Designing a nanobody against Moorella holo-[acyl-carrier-protein] synthase

Target sequence: MLEAGIDIIEISRLERSIKRHPRLLARVFTPAEVAYCLARHRPGASLAARFAAKEAVMKALGIGLGRCSWQDIEITREQGGRPRVILHNRARQLARELGVGEITVSLSHCHAYAAAVALVESSFSEEG

Starting nanobody: QVQLQESGGGLVMTGGSLRLSCAVSGRTFEDDNYAWFRQAPGKEREFVSGMLSLNGRTYSADSVKDRFTISRDKTKNTVYLQMNSLKPEDTAVYYCAARDISDSNGRIGAKNFAYWGQGTQVTVSS

Co-folded model of the target and the binder:
């Protein structure tokens, strides 16, 4: 079975929130994600796209907020620039319980908005 | 400093609807994430529905999804809980809660929310 999630966020909304709430950056993003995004031409757009990707993954997994943290869903760069999803801690455990096989994400942004889609392909699992 | 005041509770027949309101003062919606909790007699306070201020995402407990909807009106500084298809097991005191957007780590337990209203009673009769 294939499940999908999508999220869209206004880039300036994220930028304002980080400015007004400095701890938000470390609450949402891993150190690796922060380092990568801050090195980009438009750091806010890169961060917003990754936030949207984390939300899209959670929607595709069907897990609500509070079941794992945003840092448990890490968006990395892969060869050729295509991002990959790494699940950590509680999110990894939940994915195993749900029989998740493959997770694919795609991210994009324009001047004002960032968006992401996540596709989750299930497999059978006998883990309890 | 932040104040939350619930209203809209009352008695309703099974299958009926109610809309709860939570008036927010002292802070703006951008500063906090909001949620509704409930506590039935003899039970612990449990999460009902919440809203992320950053992207507007809403989320609900499995027991009320498809029946309850959280929303907000920024011009009135008010958070709502629309409750449809009410059942006797929905009988409880309903609380509005808030926490600073930067204190959120994805947890939904009551102890993770810093600000609370006094609650409003919802009673669903047969």
């Amino acid at each position: 079975m294939l499940e999908a999630g999508i999220d869209i966020i206004e880039i300036s909304r994220l930028e304002r929130s980080i400015k007004r709430h400095p701890r938000l950056l470390a609450r949402v993003f891993t150190p690796a994600e922060v380092a990568y995004c801050l090195a980009r031409h438009r750091p806010g757009a890169s961060l917003a796209a990754r936030f949207a990707a984390k939300e899209a993954v959670m929607k595709a997994l069907g897990i609500g907020l509070g079941r794992c943290s945003w840092q448990d869903i890490e968006i990395t760069r892969e060869q050729g620039g295509r991002p990959r999803v790494i699940l950590h801690n509680r999110a990894r455990q939940l994915a195993r319980e749900l029989g998740v096989g493959e997770i694919t994400v795609s991210l994009s942004h324009c001047h004002a908005y960032a968006a992401a889609v996540a596709l989750v392909e299930s497999s059978f699992s006998e883990e309890g | 400093q932040v104040q939350l005041q619930e209203s809209g509770g009352g008695l309703v027949m099974t299958g009926g609807s109610l809309r709860l309101s939570c008036a927010v003062s002292g802070r703006t919606f951008e500063d906090d994430n909001y949620a509704w909790f409930r506590q039935a007699p003899g039970k612990e306070r449990e999460f009902v529905s919440g809203m992320l201020s950053l992207n507007g995402r809403t989320y609900s407990a499995d027991s009320v999804k498809d029946r309850f909807t959280i929303s907000r009106d920024k011009t009135k500084n008010t958070v709502y809980l629309q409750m449809n298809s009410l059942k006797p097991e929905d009988t409880a005191v309903y609380y509005c809660a808030a926490r600073d957007i930067s204190d959120s780590n994805g947890r939904i337990g009551a102890k993770n929310f810093a600000y609370w209203g006094q609650g409003t009673q919802v009673t669903v009769s047969s």

The site combines hydrophobic target residues (I9, L14, F51, L65, W70), an acidic pair (D7, E55), an arginine-rich stretch from R13 to R27 that includes H21, and a loop from I63 to S69. The nanobody reaches it with all three CDRs and is numbered sequentially, not by an antibody scheme. All structures and binding effects here are computed, not measured. Substitutions are always in the nanobody, and each trial is compared with the baseline, the best design so far.

Trial 1 is I101->T, at a CDR3 residue that rests against target H21. Computed binding goes down sharply. No reliable pose emerges, but the smaller, more polar threonine probably covers the histidine ring less well.

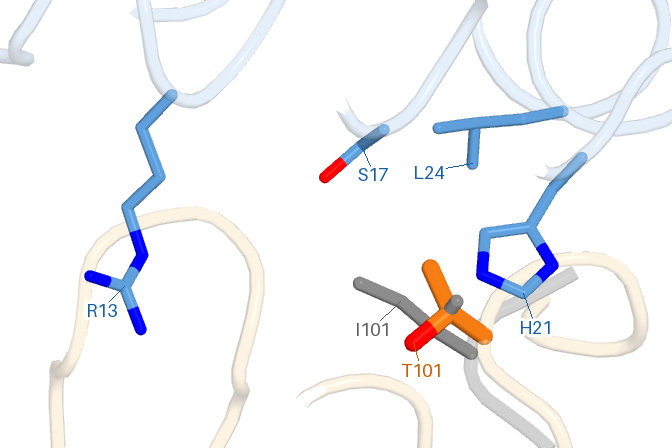
I101->T near target H21 and L24, with the old side chain gray, the new one orange and target residues blue. Only one of the repeated predictions is pictured each time, with dashes for its possible hydrogen bonds; the discussion ignores those that don't recur across predictions.

Trial 2 makes L54->V in CDR2, where leucine nestles among target I9, R13, L14 and F51. This is predicted to be very damaging. The complex cannot be modelled with confidence; valine may be too short to fill the pocket.

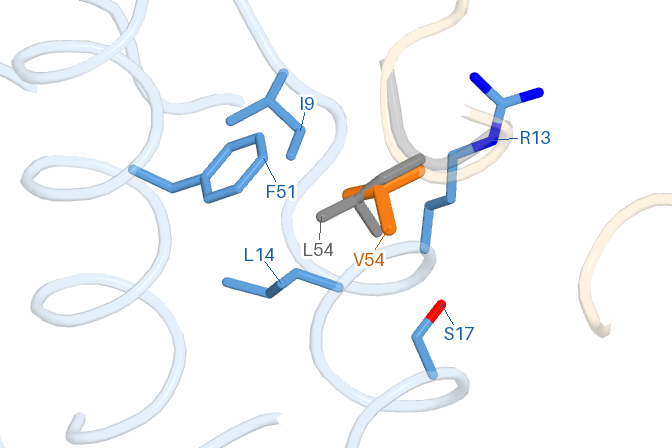
L54->V among target I9, R13, L14 and F51.

In trial 3, L52->Y replaces a CDR2 leucine lying against target L65 and W70. The substitution is expected to reduce affinity. Tyrosine keeps those partners and nanobody L54 gains a backbone hydrogen bond to target R13, but hydrogen bonds from N55 to target D7 and from G106 to target G66 disappear. The larger ring may nudge its neighbours out of position.

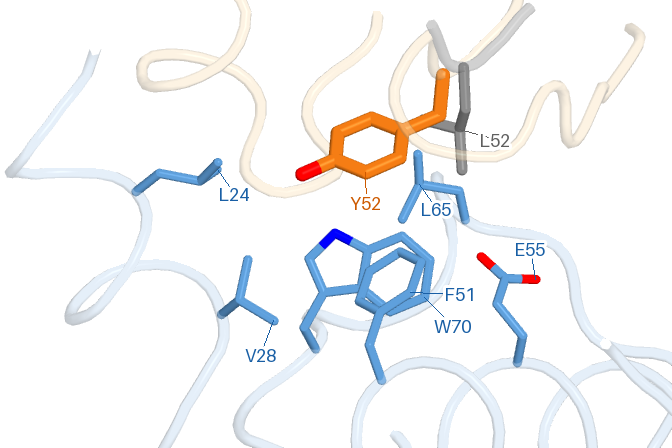
L52->Y beside target L65 and W70.

Trial 4 tests L54->Q, again at the leucine held by target I9, R13, L14 and F51. Computed binding drops steeply, leaving no dependable pose. Glutamine has the reach that valine lacks, but its amide is presumably ill suited to a greasy pocket.

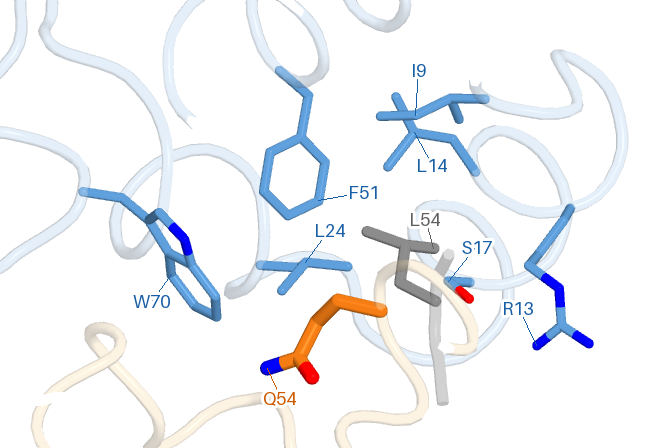
L54->Q with target I9, R13, L14 and F51.

Trial 5, N55->Y, changes a CDR2 asparagine that hydrogen-bonds to target D7 and E55 and leans on F51. The prediction is that this is very harmful. The placement becomes uncertain, and a bulky ring seems unlikely to reproduce a compact amide's bonds to the acidic pair.

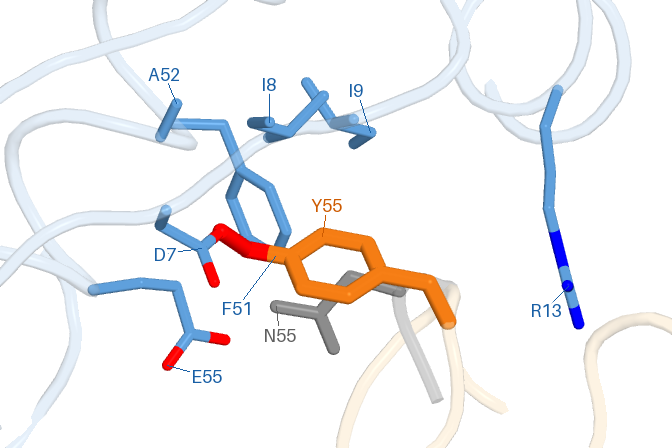
N55->Y near target D7, F51 and E55.

Trial 6 introduces S53->R, where the CDR2 serine makes a backbone hydrogen bond with target R13. Affinity is expected to fall greatly. There is no trustworthy pose to inspect, though a long, positive side chain could be crowded or repelled by the target's arginines.

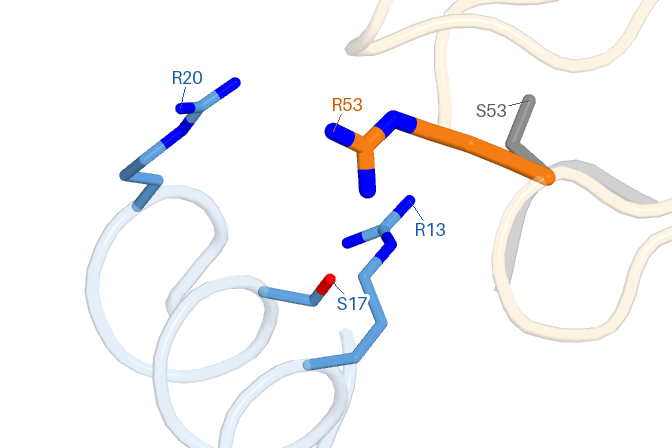
S53->R, superimposed on the baseline pose, with target R13, S17 and R20.

Trial 7 is N105->P in CDR3, where asparagine only brushes target R27, C68 and S69. Computed binding goes up, and P105 enters the baseline. The proline sits against target W70. Its ring suits an aromatic surface and may also stiffen the loop in a useful shape.

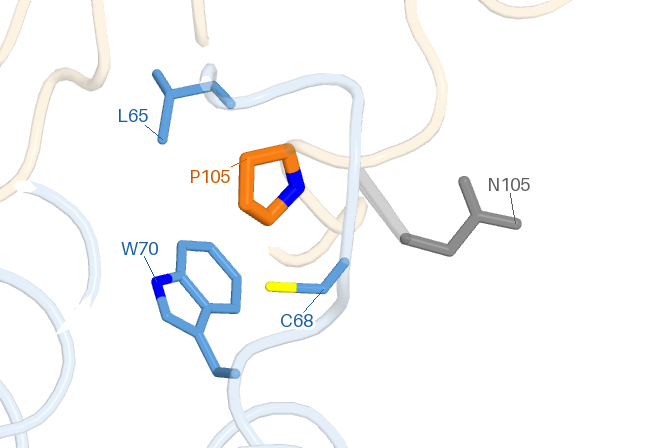
N105->P near target L65, C68 and W70, with the earlier nanobody superimposed on the new pose.

Next door, trial 8 makes S104->A at a serine that grazes target C68, S69 and W70. It is predicted to be harmless but brings no clear gain, so serine stays. Alanine merely skims target R27, and the hydroxyl appears to matter little.

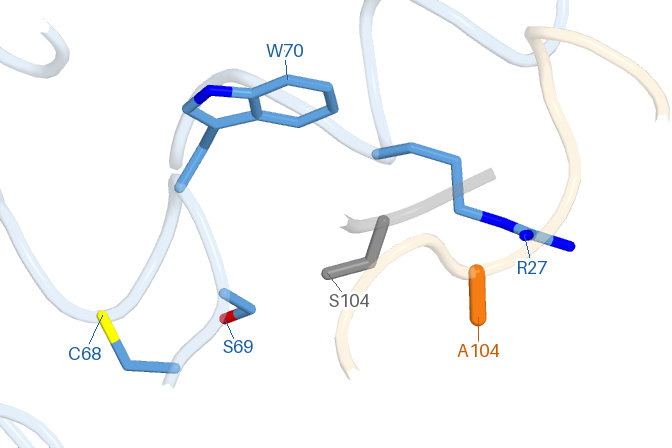
S104->A with target R27, C68, S69 and W70.

Trial 9 revisits L52->Y with P105 present, the leucine still resting on target L65 and W70. Once more, computed binding goes down. Tyrosine now also reaches target F51, but nanobody N55 loses its hydrogen bond to target E55, and nanobody R57 lies near the like-charged target K59. In both backgrounds, the added bulk seems to disturb the polar contacts of N55.

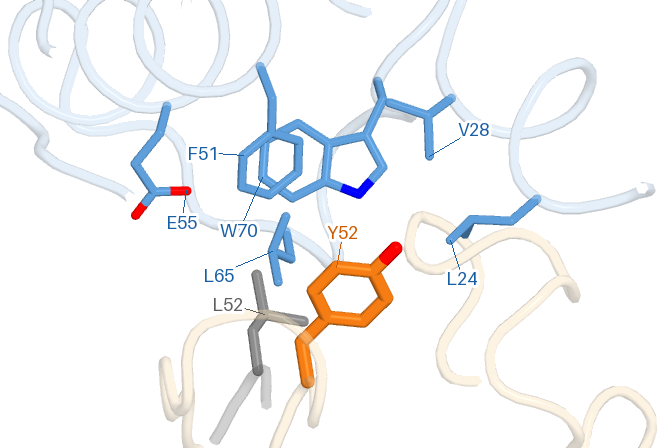
L52->Y beside target F51, E55, L65 and W70.

Trial 10 tries G106->N, at a CDR3 glycine that now makes only glancing contact with target L65, G66 and R67. The substitution is predicted to be tolerated, with essentially no change, and is not kept. Asparagine settles against target C68 and S69, so there is room for a side chain, though filling it is apparently not enough.

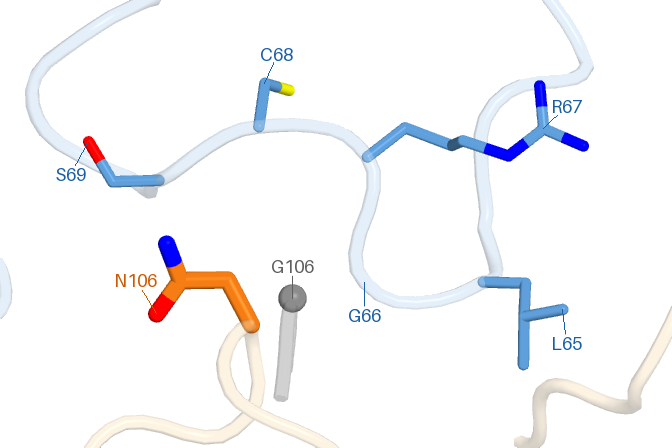
G106->N along the target loop from L65 to S69.

Trial 11 puts G106->D at the same lightly engaged glycine. This is expected to enhance affinity, and D106 joins the baseline. Aspartate lies against target G66, C68 and S69. Since the similarly sized asparagine makes no difference, negative charge near target R67 and R90 is the likely advantage, although no salt bridge appears.

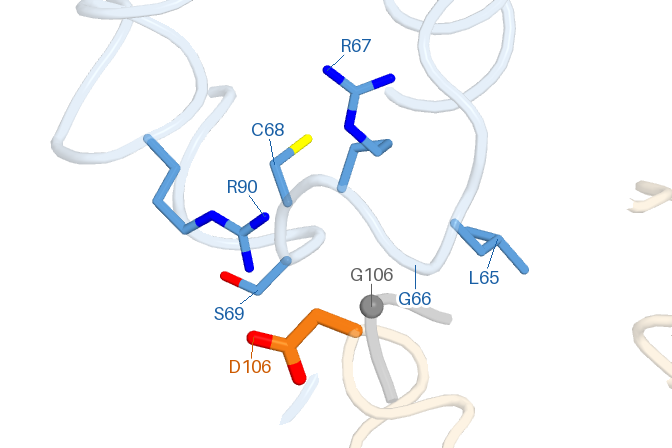
G106->D with target G66, R67, C68, S69 and R90.

Trial 12 pairs R27->E with L54->V. The nanobody's own R27, in CDR1, has only faint contact with target H21, while L54 now sits among target R13, L14, L24 and F51. Together they are predicted to be severely damaging, and no credible pose results. L54->V alone has a similar effect in trial 2, so it could explain the loss; the effect of R27->E remains unknown.

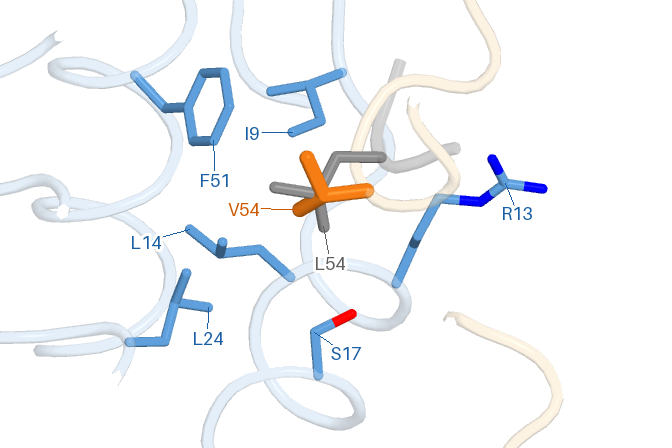
L54->V with target R13, L14, L24 and F51.

Trial 13, L54->I, changes just the branching of that leucine among target R13, L14, L24 and F51. Computed binding goes down. Isoleucine contacts target I9, L14 and F51 and makes a backbone hydrogen bond with R13, but no longer packs against R13 or L24, and nanobody S102 comes away from target R23. The pocket seems to select for shape as well as hydrophobicity.

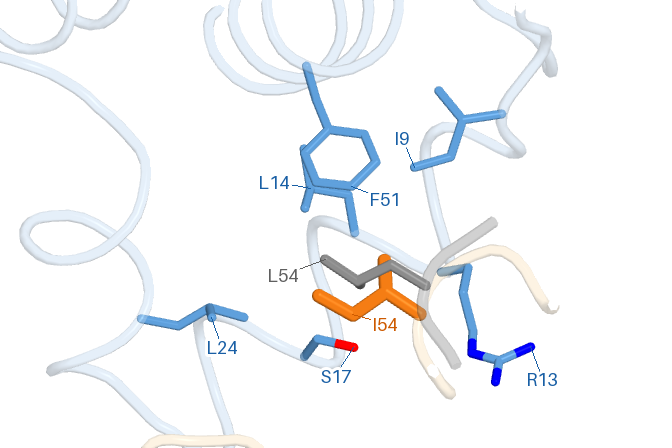
L54->I among target I9, R13, L14, L24 and F51.

Trial 14 is Y59->S, at a CDR2 tyrosine that leans on target L65. It is predicted to be advantageous, and S59 is carried forward. Serine fits against target G64 and L65 and hydrogen-bonds to the L65 backbone, while nanobody R57 regains a hydrogen bond to the backbone of target I63. A small hydroxyl side chain probably lets this loop approach more closely.

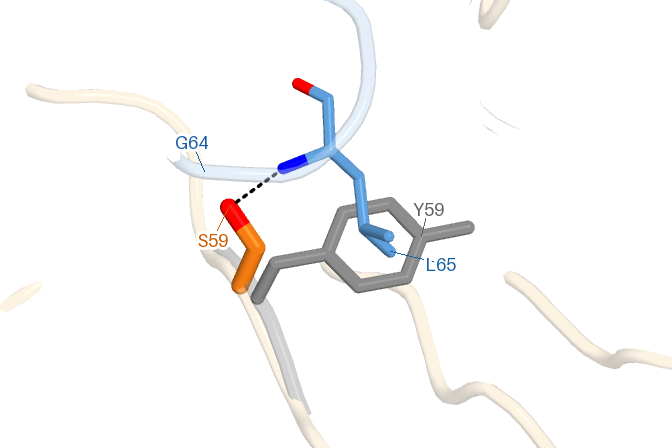
Y59->S beside target G64 and L65.

Trial 15 combines T28->D in CDR1 with N112->D in CDR3. The threonine just grazes target R20, and the asparagine has no persistent target contact. The pair is predicted to be helpful, and both are kept. D28 only skims target R16 and R20, and D112 still has no lasting partner, so direct contacts do not explain the gain. Extra negative charge may suit this basic surface, but neither substitution can be credited alone.

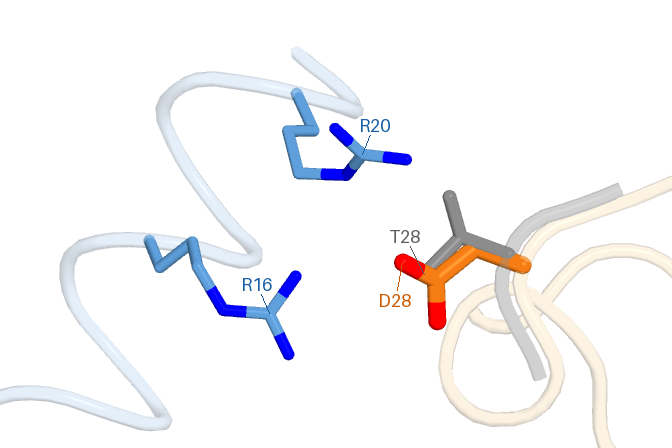
T28->D near target R16 and R20.

The best design overall carries T28->D, Y59->S, N105->P, G106->D and N112->D. Its interface is modelled with confidence, and its computed binding is far above that of the start.

Final nanobody: QVQLQESGGGLVMTGGSLRLSCAVSGRDFEDDNYAWFRQAPGKEREFVSGMLSLNGRTSSADSVKDRFTISRDKTKNTVYLQMNSLKPEDTAVYYCAARDISDSPDRIGAKDFAYWGQGTQVTVSS

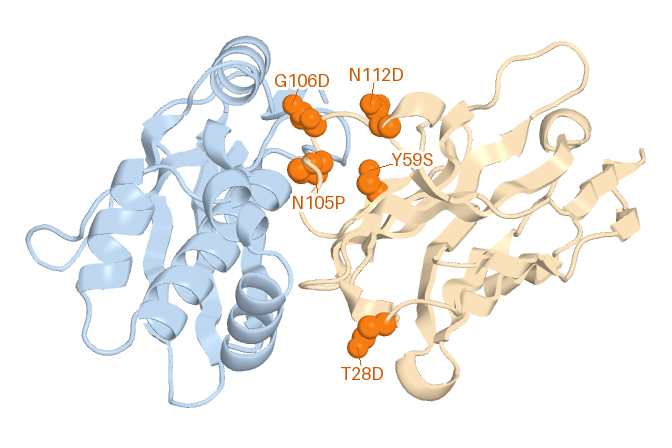
The final complex, with the target pale blue, the nanobody pale orange and the substituted side chains as orange spheres.

For this target, the predictions favor a well-fitted CDR2 core: L54 in the pocket of target I9, R13, L14 and F51, L52 against target L65 and W70, and N55 bonded to target D7 and E55. In CDR3 they favor hydrophobic I101 on target H21 and P105 on target W70. Along the target's I63 to S69 loop, they favor a small hydrogen-bonding serine at nanobody position 59 and an aspartate at 106. Nanobody E30, D31 and R57 supply salt bridges in the model, though no trial tests them, and added acidic residues seem welcome near the target's arginines. The predictions argue against tyrosine at nanobody position 52 or 55, arginine at 53, threonine at 101, and a shorter, polar or differently branched side chain at 54.